# Antibody Fv mutations at the interface with an HPt domain-containing protein

The target was an HPt domain-containing protein from Jannaschia aquimarina.

Target sequence: MLDIERLSELAGEVGEEDLDMVLNLFLDEAEEVIERISKRMEDEDFAKATHFLRSGALNIGFSGLASAAGAADDLPPDRRGEAAASLTAVLLETRRVVGSTVGFAA

Starting Fv, with VH and VL each numbered sequentially: VH: QVQLQQSGGGSVKPGGSLKLSCSASGFNFPGLKDSWVRQTPEKRLEWVASMRFMEPPNYPDTVKGRFTISRDTVKNIVYLQMSSLRSEDTAMYYCVRSPKHSRYWGQGTTVTVSS VL: DVLLTQTPLSLPVSLGEQASISCRSSQSLLGIDGNNYLEWYLQKPGQSPKLLIYKASNRASGVPDRFSGSGSGTDFTLKISRVEAEDLGIYYCFQSLDEHDTFGGGTKLEIK

This is the structural model for those sequences.
């Protein structure tokens, strides 16, 4: 679900005190993108959305979300509603794991 | 405690350029979405640029290629670079910062494009 | 782009009366999460627009409870149960579900 090495690198890049803010900003943006997917099924817009989710998630260290975005990109147009549901589920799990992992600071 | 202070408006001839600035205070980092919205003399509101945390900037067709939104995250400033200005770009320009459940608007700055 | 159509364009009212403003969307604003991504703004004379309602029915912080939003999908309503002088101005609906944000044309609330 999380790429711990990338998250540690990101913490060094933005400062450890800002990591939670950066993670939540991306998760909130990703949620809005997934909501657009549920109502916008044009091929070009869908590809932009799934490519953003995959690339952004890899850059942040959300490996589960990145994998789900890649799988969604492969779906045919008539199954894109399933993509939105799957991505929402992975987003929620990512938020849960971030809350228990990043919020657990020694 | 969040405040958006705008600067940079003015009058310009058609084809000219202006750069608008929007300084945010009360945030350590940009909001989820920063945008520019203009209000025409007829009081219609029109979105003209937006920028999220990681997605590329987005523009309506009416200004795409002429306007550029950017930000300086260290200084917490949002910019709108306007070029190839037309008379129909005459408006009051607002910057808007959109956290999840709040919307913060600047005070507005007037741009007038006339011969 | 999503077209938002507001009615009426001008709404004269007496103080203390109820006001009702309609916003109709050319596309559904209902997200997969069950929320409607429709906002209402008030612009008082000489001021910037201010958020009244987000996600169709949630009052923004500091907004009096005489303001209420309702509707789903393509049809939305803003109601003011008892109009006060400070409520006068132009009301706009706004959508942000699709990539291109759009505003309604505005409804001017004014004293009869």
């Amino acid at each position: 679900m999380l790429d711990i090495e990338r998250l540690s690198e990101l913490a060094g890049e933005v400062g450890e005190e800002d990591l939670d803010m950066v993670l939540n900003l991306f998760l909130d943006e990703a949620e809005e993108v997934i909501e657009r997917i549920s109502k916008r099924m044009e091929d070009e817009d869908f590809a932009k959305a799934t490519h953003f989710l995959r690339s952004g998630a890899l850059n942040i260290g959300f490996s589960g979300l990145a994998s789900a975005a890649g799988a969604a990109d492969d779906l045919p147009p008539d199954r894109r509603g399933e993509a939105a549901a799957s991505l929402t589920a992975v987003l929620l799990e990512t938020r849960r794991v971030v809350g228990s992992t990043v919020g657990f600071a020694a | 405690q969040v405040q958006l202070q705008q600067s940079g408006g003015g009058s310009v001839k058609p084809g000219g350029s202006l750069k608008l600035s929007c300084s945010a205070s009360g945030f350590n980092f940009p909001g989820l979405k920063d945008s520019w919205v203009r209000q025409t003399p007829e009081k219609r509101l029109e979105w003209v640029a937006s920028m999220r945390f990681m997605e590329p900037p987005n523009y309506p067709d009416t200004v795409k290629g002429r306007f550029t939104i950017s930000r300086d995250t260290v200084k917490n400033i949002v910019y709108l670079q306007m070029s190839s200005l037309r008379s129909e770009d005459t408006a009051m320009y607002y910057c808007v910062r959109s956290p999840k459940h709040s919307r913060y608007w600047g005070q507005g700055t007037t741009v007038t494009v006339s011969s | 782009d999503v077209l938002l159509t507001q009615t009426p364009l001008s709404l004269p009212v007496s103080l203390g009366e109820q006001a009702s403003i309609s916003c109709r969307s050319s596309q559904s604003l209902l997200g997969i999460d069950g929320n409607n991504y429709l906002e209402w703004y008030l612009q008082k004379p000489g001021q910037s627009p201010k958020l009244l309602i987000y996600k169709a029915s949630n009052r923004a912080s500091g907004v009096p409870d005489r303001f209420s939003g309702s509707g789903s999908g393509t049809d939305f309503t803003l109601k003011i149960s008892r109009v006060e002088a400070e409520d006068l101005g132009i009301y706009y609906c706004f959508q942000s579900l699709d990539e291109h944000d759009t505003f309604g044309g505005g409804t001017k609330l004014e004293i009869k």

All structures were computer models, and every effect on binding was predicted from those models rather than measured.

## The CDR-H1 and CDR-H2 side

Round 1 tested VH F53Y with VL L30F, and the variant was predicted to bind far worse than the starting design. VH F53, in CDR-H2, had rested against target V22, L25 and F26 and formed a backbone hydrogen bond with target E29. VL L30, in CDR-L1, had only grazed target K39. The variant could not be placed reliably on the target, so its contacts were unknown. One mutation added a hydroxyl beside a nonpolar patch and the other added bulk at the rim, but this round could not separate their effects.

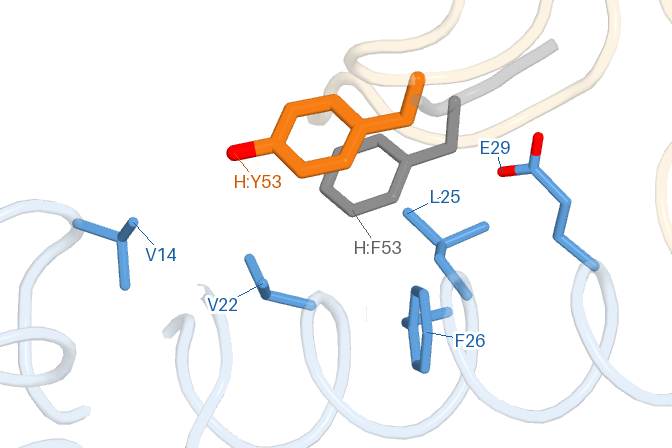
VH F53Y near target V22, L25, F26 and E29, with the variant laid onto the earlier pose and, as in all close-ups, the old side chain gray, the new one orange and target residues blue. These views use one predicted model apiece and draw its polar contacts as dashes; a bond that most other predictions lack is treated as absent in the text.

In round 2, VH L32Y/VL E99D also gave far worse predicted binding, and the starting design remained the incumbent. VH L32, in CDR-H1, had lain against target D28 and E29. VL E99, in CDR-L3, had packed against target R36, with the like charge of target D45 nearby. No dependable model of the new complex emerged. A tyrosine may have been too large for the leucine's space, or the shorter aspartate may have fallen short of the arginine, and either or both could have been responsible.

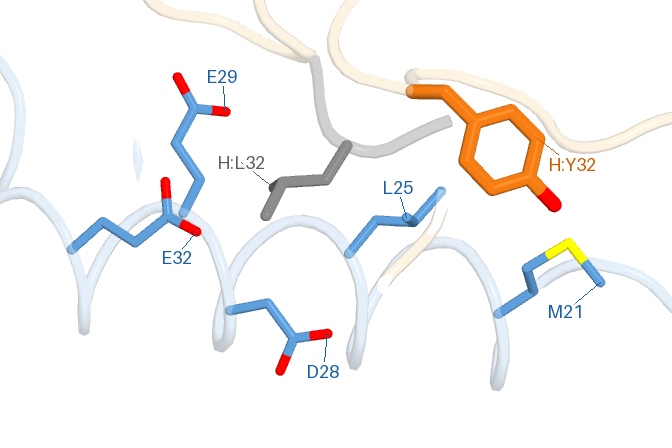
VH L32Y beside target L25, D28, E29 and E32.

Round 3 tested VH F53Y alone, which was predicted to bind far worse than the incumbent and again had no well-defined position on the target. The tyrosine was therefore sufficient for a loss like that in round 1, leaving the effect of VL L30F unknown. Tyrosine differs from phenylalanine only by a hydroxyl, which needs room and, if buried, a hydrogen-bonding partner. The nonpolar side chains of target V22, L25 and F26 probably did not provide them.

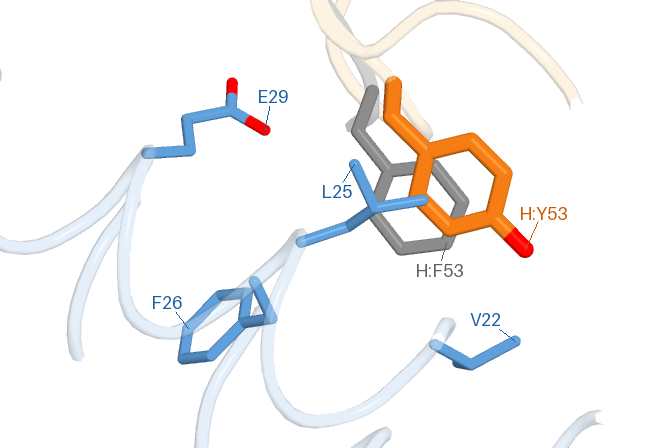
VH F53Y and target V22, L25, F26 and E29, with the variant superimposed on the earlier pose.

## The light-chain loops

VL L97Y, in round 4, was predicted to bind about as well as the incumbent and was not adopted. This CDR-L3 leucine had contacted target E35 and K39, whereas the tyrosine contacted only K39. Both residues can lie along the hydrocarbon stem of a lysine. The result suggested that the position had room for a ring and that its contact with target E35 mattered little.

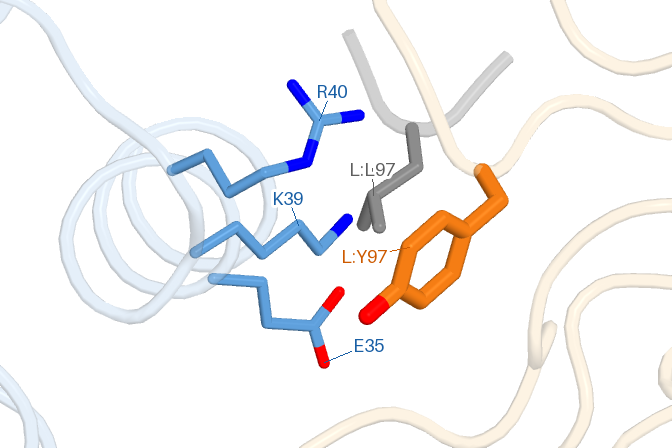
VL L97Y next to target E35, K39 and R40.

Round 5 combined two CDR-L1 mutations, VL L30P/D33N, and predicted binding became worse. VL L30 had made only marginal contact with target K39, while VL D33 had sat close to the like charges of target E31 and E35. Asparagine would be expected to relieve that repulsion, but the variant yielded no trustworthy pose in which to check this. Proline restricts the backbone and aspartate often stabilizes turns, so either substitution might have reshaped the loop.

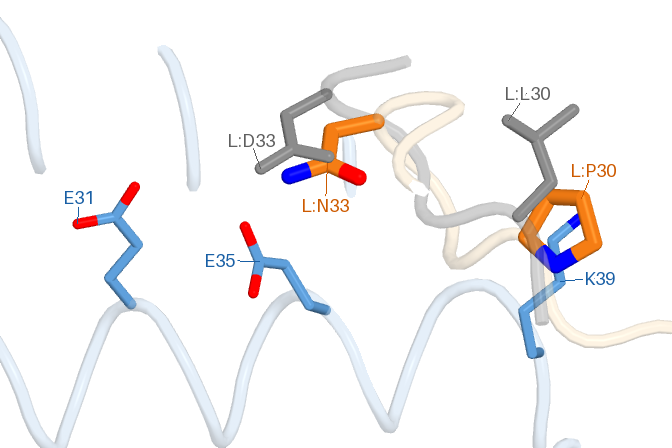
VL L30P and VL D33N with target E31, E35 and K39, the variant overlaid on the earlier pose.

In round 6, the CDR-L1 mutation VL Y37L was predicted to bind worse, so the tyrosine stayed. Its ring had packed against target E35, and the placement of the leucine variant was uncertain. Tyrosine offers a flat face and a polar tip, both suited to a charged helix surface. The shorter, wholly nonpolar leucine may have covered that surface less well or given less support to the surrounding loops.

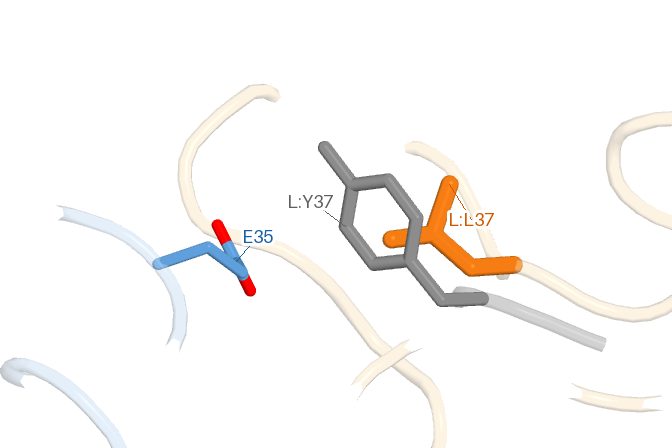
VL Y37L opposite target E35.

## The heavy-chain loops along the acidic helix

Round 7 paired VH R52K with VL E99D, a combination predicted to bind far worse than the incumbent. VH R52, in CDR-H2, had formed a salt bridge with target E32 and packed against target E29, despite the nearby positive charge of target R36. VL E99 had lain against that same R36. Both mutations preserved charge, yet the complex could no longer be modelled with confidence, which suggested that reach or shape mattered at one or both sites. Lysine lacks the flat guanidinium group with which arginine grips a carboxylate. However, VL E99D had also been present in round 2 and might have accounted for both losses.

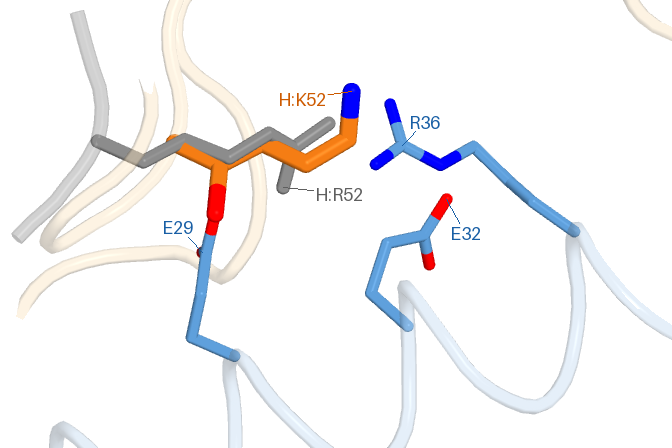
VH R52K among target E29, E32 and R36.

In round 8, the CDR-H3 pair VH P99K/H101Y was predicted to bind better and became the incumbent. Neither original residue had kept a stable contact with the target. The new lysine formed a salt bridge with target D28, a natural pairing on this acidic helix, while the tyrosine lightly touched target E35.

The interface also shifted elsewhere. VL I32 gained a backbone-to-backbone hydrogen bond with target K39 and packing against target R80, and VL D33 gained a backbone-to-backbone bond with target S38. Contacts were lost between VH M54 and target I60 and between VL L97 and target K39. The salt bridge was a plausible source of the gain, but it could not be separated from the removal of the proline, the new tyrosine or the rearrangement.

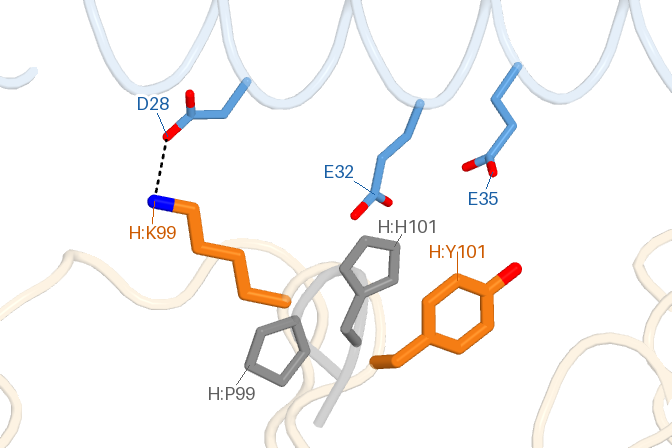
VH P99K and VH H101Y near target D28, E32 and E35, with the earlier binder laid onto the variant's pose.

## The CDR-L1 tip and contacts along the helix

Round 9 introduced VL I32L, which left predicted binding essentially unchanged and was not carried forward. The isoleucine had packed against target S38 and R80 while its backbone hydrogen-bonded to the backbones of target S38 and K39. Leucine preserved those bonds and the S38 packing, but exchanged R80 for target K39 and R40. Near the end of the helix, one set of side-chain contacts apparently served as well as the other.

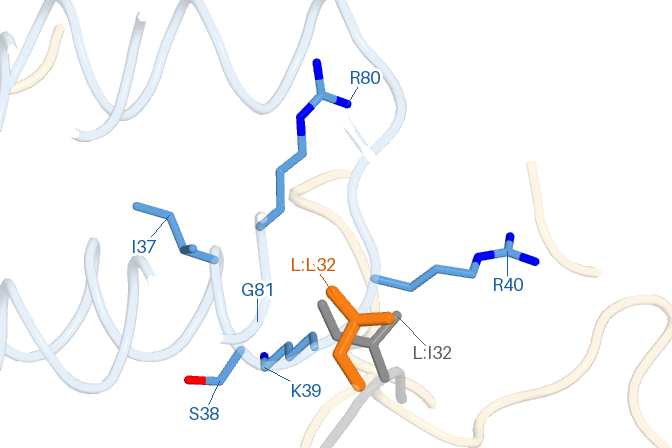
VL I32L with target S38, K39, R40 and R80.

With VL I32Q in round 10, predicted binding was again about level with the incumbent, which kept its isoleucine. Glutamine retained the backbone bonds to target S38 and K39 but gave up the packing against S38 and R80. Meanwhile, VL L97 picked up contacts with target K39 and R40, which may have compensated. The tolerance of a polar residue suggested that VL position 32 held the target largely through its main chain.

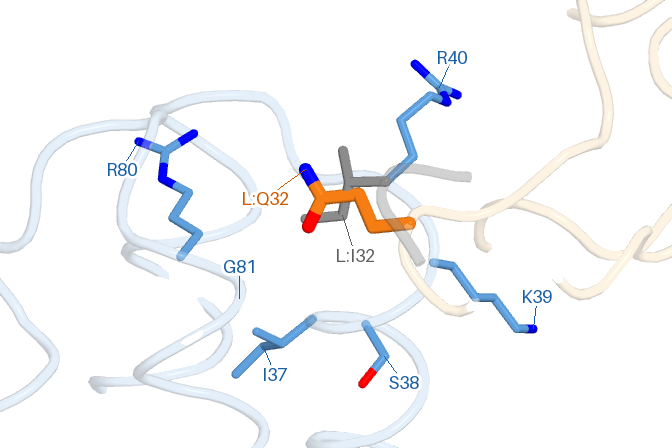
VL I32Q in the vicinity of target S38, K39, R40 and R80.

Round 11 tested VH E55D/VL D33N, and the prediction was for far worse binding. VH E55, in CDR-H2, had made a salt bridge with target R36 and packed against target F52. It had also formed a backbone hydrogen bond with target E29, despite their like charges. VL D33 had rested on target S38 and bonded to its backbone. The variant had no reliable bound arrangement. An aspartate at VH position 55, one methylene shorter, may have strained the salt bridge. VL D33N, however, had now appeared in two unfavorable pairs without being tested alone, so the cause remained open.

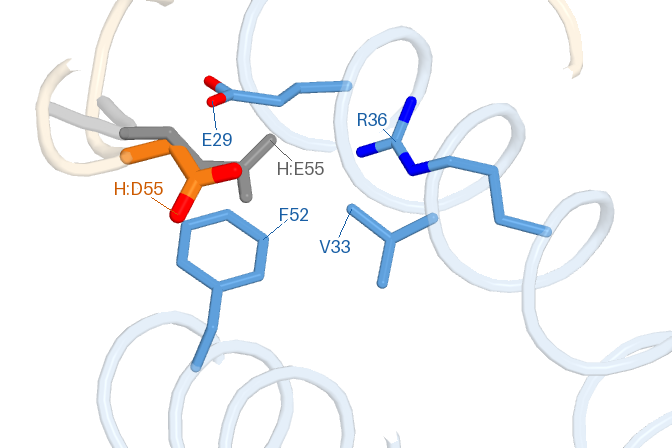
VH E55D near target E29, V33, R36 and F52.

In round 12, VH Y101F made no appreciable difference to predicted binding, and the tyrosine was retained. The light contact with target E35 disappeared, as did the packing of VL I32 against target R80. The hydroxyl thus seemed to contribute little in this design. Because both residues were aromatic, the round did not establish whether the ring itself had helped in round 8.

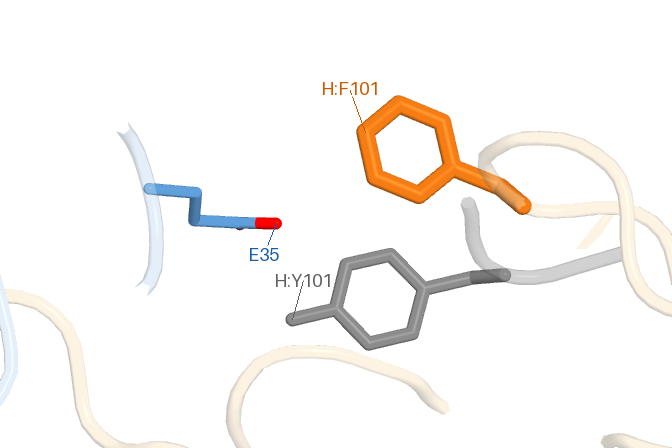
VH Y101F alongside target E35.

## Aliphatic positions in CDR-H3, CDR-L1 and CDR-H1

Round 13 introduced VH K100L, which was predicted to bind far better and became the new incumbent. The lysine had formed a salt bridge with target E31 and a backbone hydrogen bond with target E32. Leucine gave up the salt bridge, kept the hydrogen bond and packed against target E31, E32 and E35. Glutamates carry methylene groups beneath their charged tips, and neighboring ones on a helix can form a shallow nonpolar seat. Filling that seat was probably worth more than an ion pair competing with water.

CDR-H2 adjusted at the same time. VH R52 gained packing against target R36 but approached the like charge of target K39. VH F53 exchanged its backbone bond with target E29 for packing against that residue, and both VH F53 and VH M54 lost contact with target F26. These shifts may also have influenced the outcome.

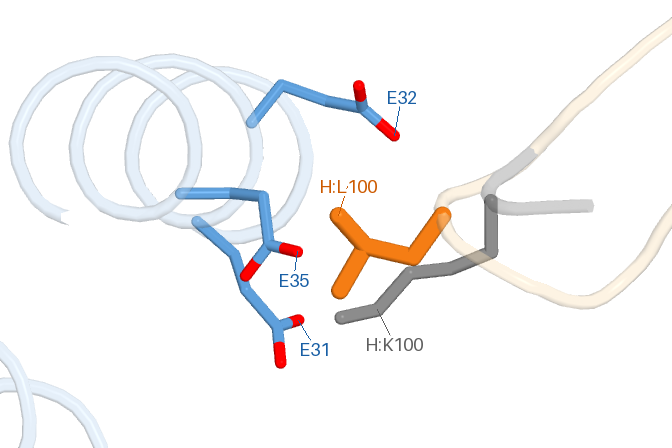
VH K100L against target E31, E32 and E35.

VH L100F, in round 14, was predicted to bind worse than the leucine incumbent. The ring packed against target D28, E31 and E32, losing the leucine's contact with E35 and its backbone bond to E32. Packing was also lost between VH L32 and target E32, VH K99 and target D28, and VL Y37 and target S38. New contacts of VH R52 with target E32 and VL Y37 with target E35 evidently did not compensate. Taken with round 13, this suggested that the site rewarded a nonpolar side chain of the proper size and shape, and that a rigid ring disturbed its neighbors.

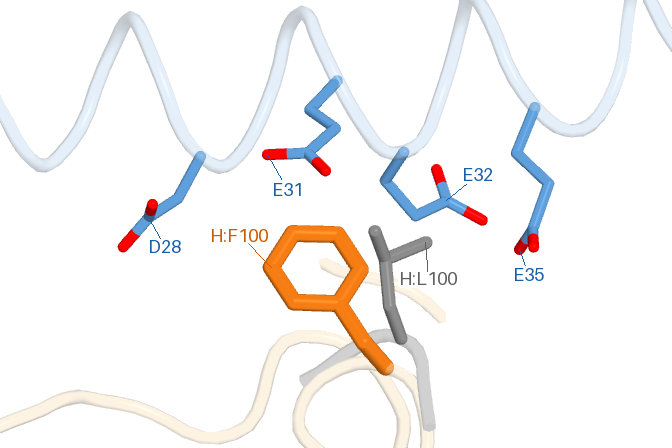
VH L100F with target D28, E31, E32 and E35.

In round 15, VL I32V was predicted to bind better and replaced the incumbent. Isoleucine had by then been packing against target I37, S38, R80 and G81. Valine kept the backbone bonds to target S38 and K39 and all of that packing except I37, so the contacts alone did not explain the gain. Since leucine and glutamine had been neutral in an earlier background, one possibility was that the smaller side chain let the bonded backbones settle together more comfortably.

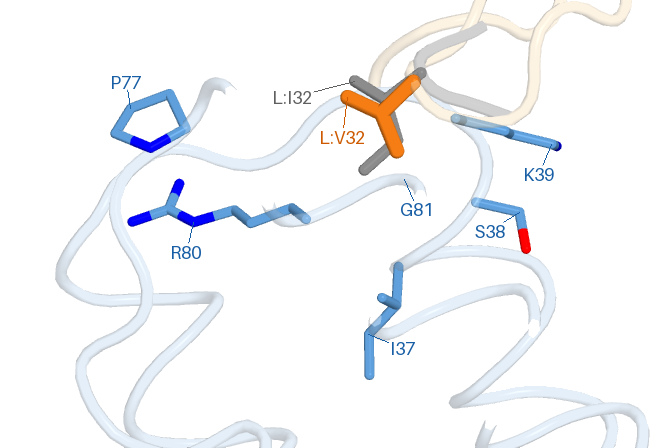
VL I32V near target I37, S38, K39, R80 and G81.

Round 16 tested VH L32V, which gave worse predicted binding and was not kept. The leucine had packed against target D28 and E32, whereas valine only brushed target E29. The shorter side chain probably could not reach across to the stems of those acidic residues.

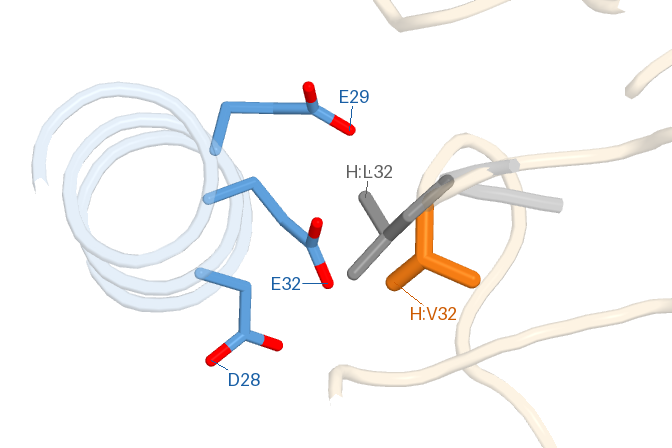
VH L32V facing target D28, E29 and E32.

## The complete interface

The best design was the incumbent from round 15, carrying VH P99K/K100L/H101Y and VL I32V. It was predicted to bind far better than the starting Fv, and its interface was modelled with confidence.

Final sequence: VH: QVQLQQSGGGSVKPGGSLKLSCSASGFNFPGLKDSWVRQTPEKRLEWVASMRFMEPPNYPDTVKGRFTISRDTVKNIVYLQMSSLRSEDTAMYYCVRSKLYSRYWGQGTTVTVSS VL: DVLLTQTPLSLPVSLGEQASISCRSSQSLLGVDGNNYLEWYLQKPGQSPKLLIYKASNRASGVPDRFSGSGSGTDFTLKISRVEAEDLGIYYCFQSLDEHDTFGGGTKLEIK

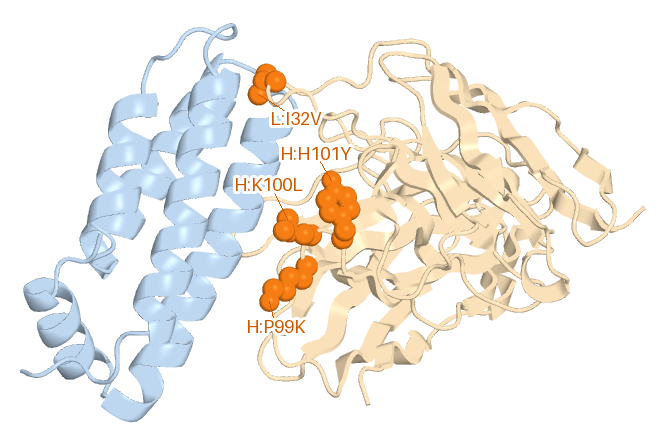
The whole final complex, with the target pale blue, the Fv pale orange and the side chains that differ from the start shown as orange spheres.

The predictions favored a binder that covered the target's charged helix from L25 to K39 with fitted nonpolar side chains flanked by salt bridges. The clearest preference was for leucine at VH position 100, over target E31, E32 and E35, in place of lysine or phenylalanine. VH position 32 favored leucine over valine for reaching target D28 and E32. VH position 53 favored phenylalanine beside target L25, and VL position 37, finally resting on target S38 and K39, favored tyrosine over leucine.

The final salt bridges joined VH K99 to target D28, VH R52 to target E32, VH E55 to target R36 and VL K55 to target E35, although none was tested in isolation. At the end of the helix, the models favored backbone pairing of VL positions 32 and 33 with target S38 and K39, with a compact valine at position 32. VL position 97 accepted leucine or tyrosine, and VH position 101 accepted tyrosine or phenylalanine.

The predictions argued against adding a hydroxyl at VH position 53, enlarging VH L100 to a ring, or trimming VH L32 or VL Y37. They also advised caution with the seemingly conservative VH R52K, VH E55D, VL E99D and VL D33N, each of which appeared only in pairs predicted to bind worse.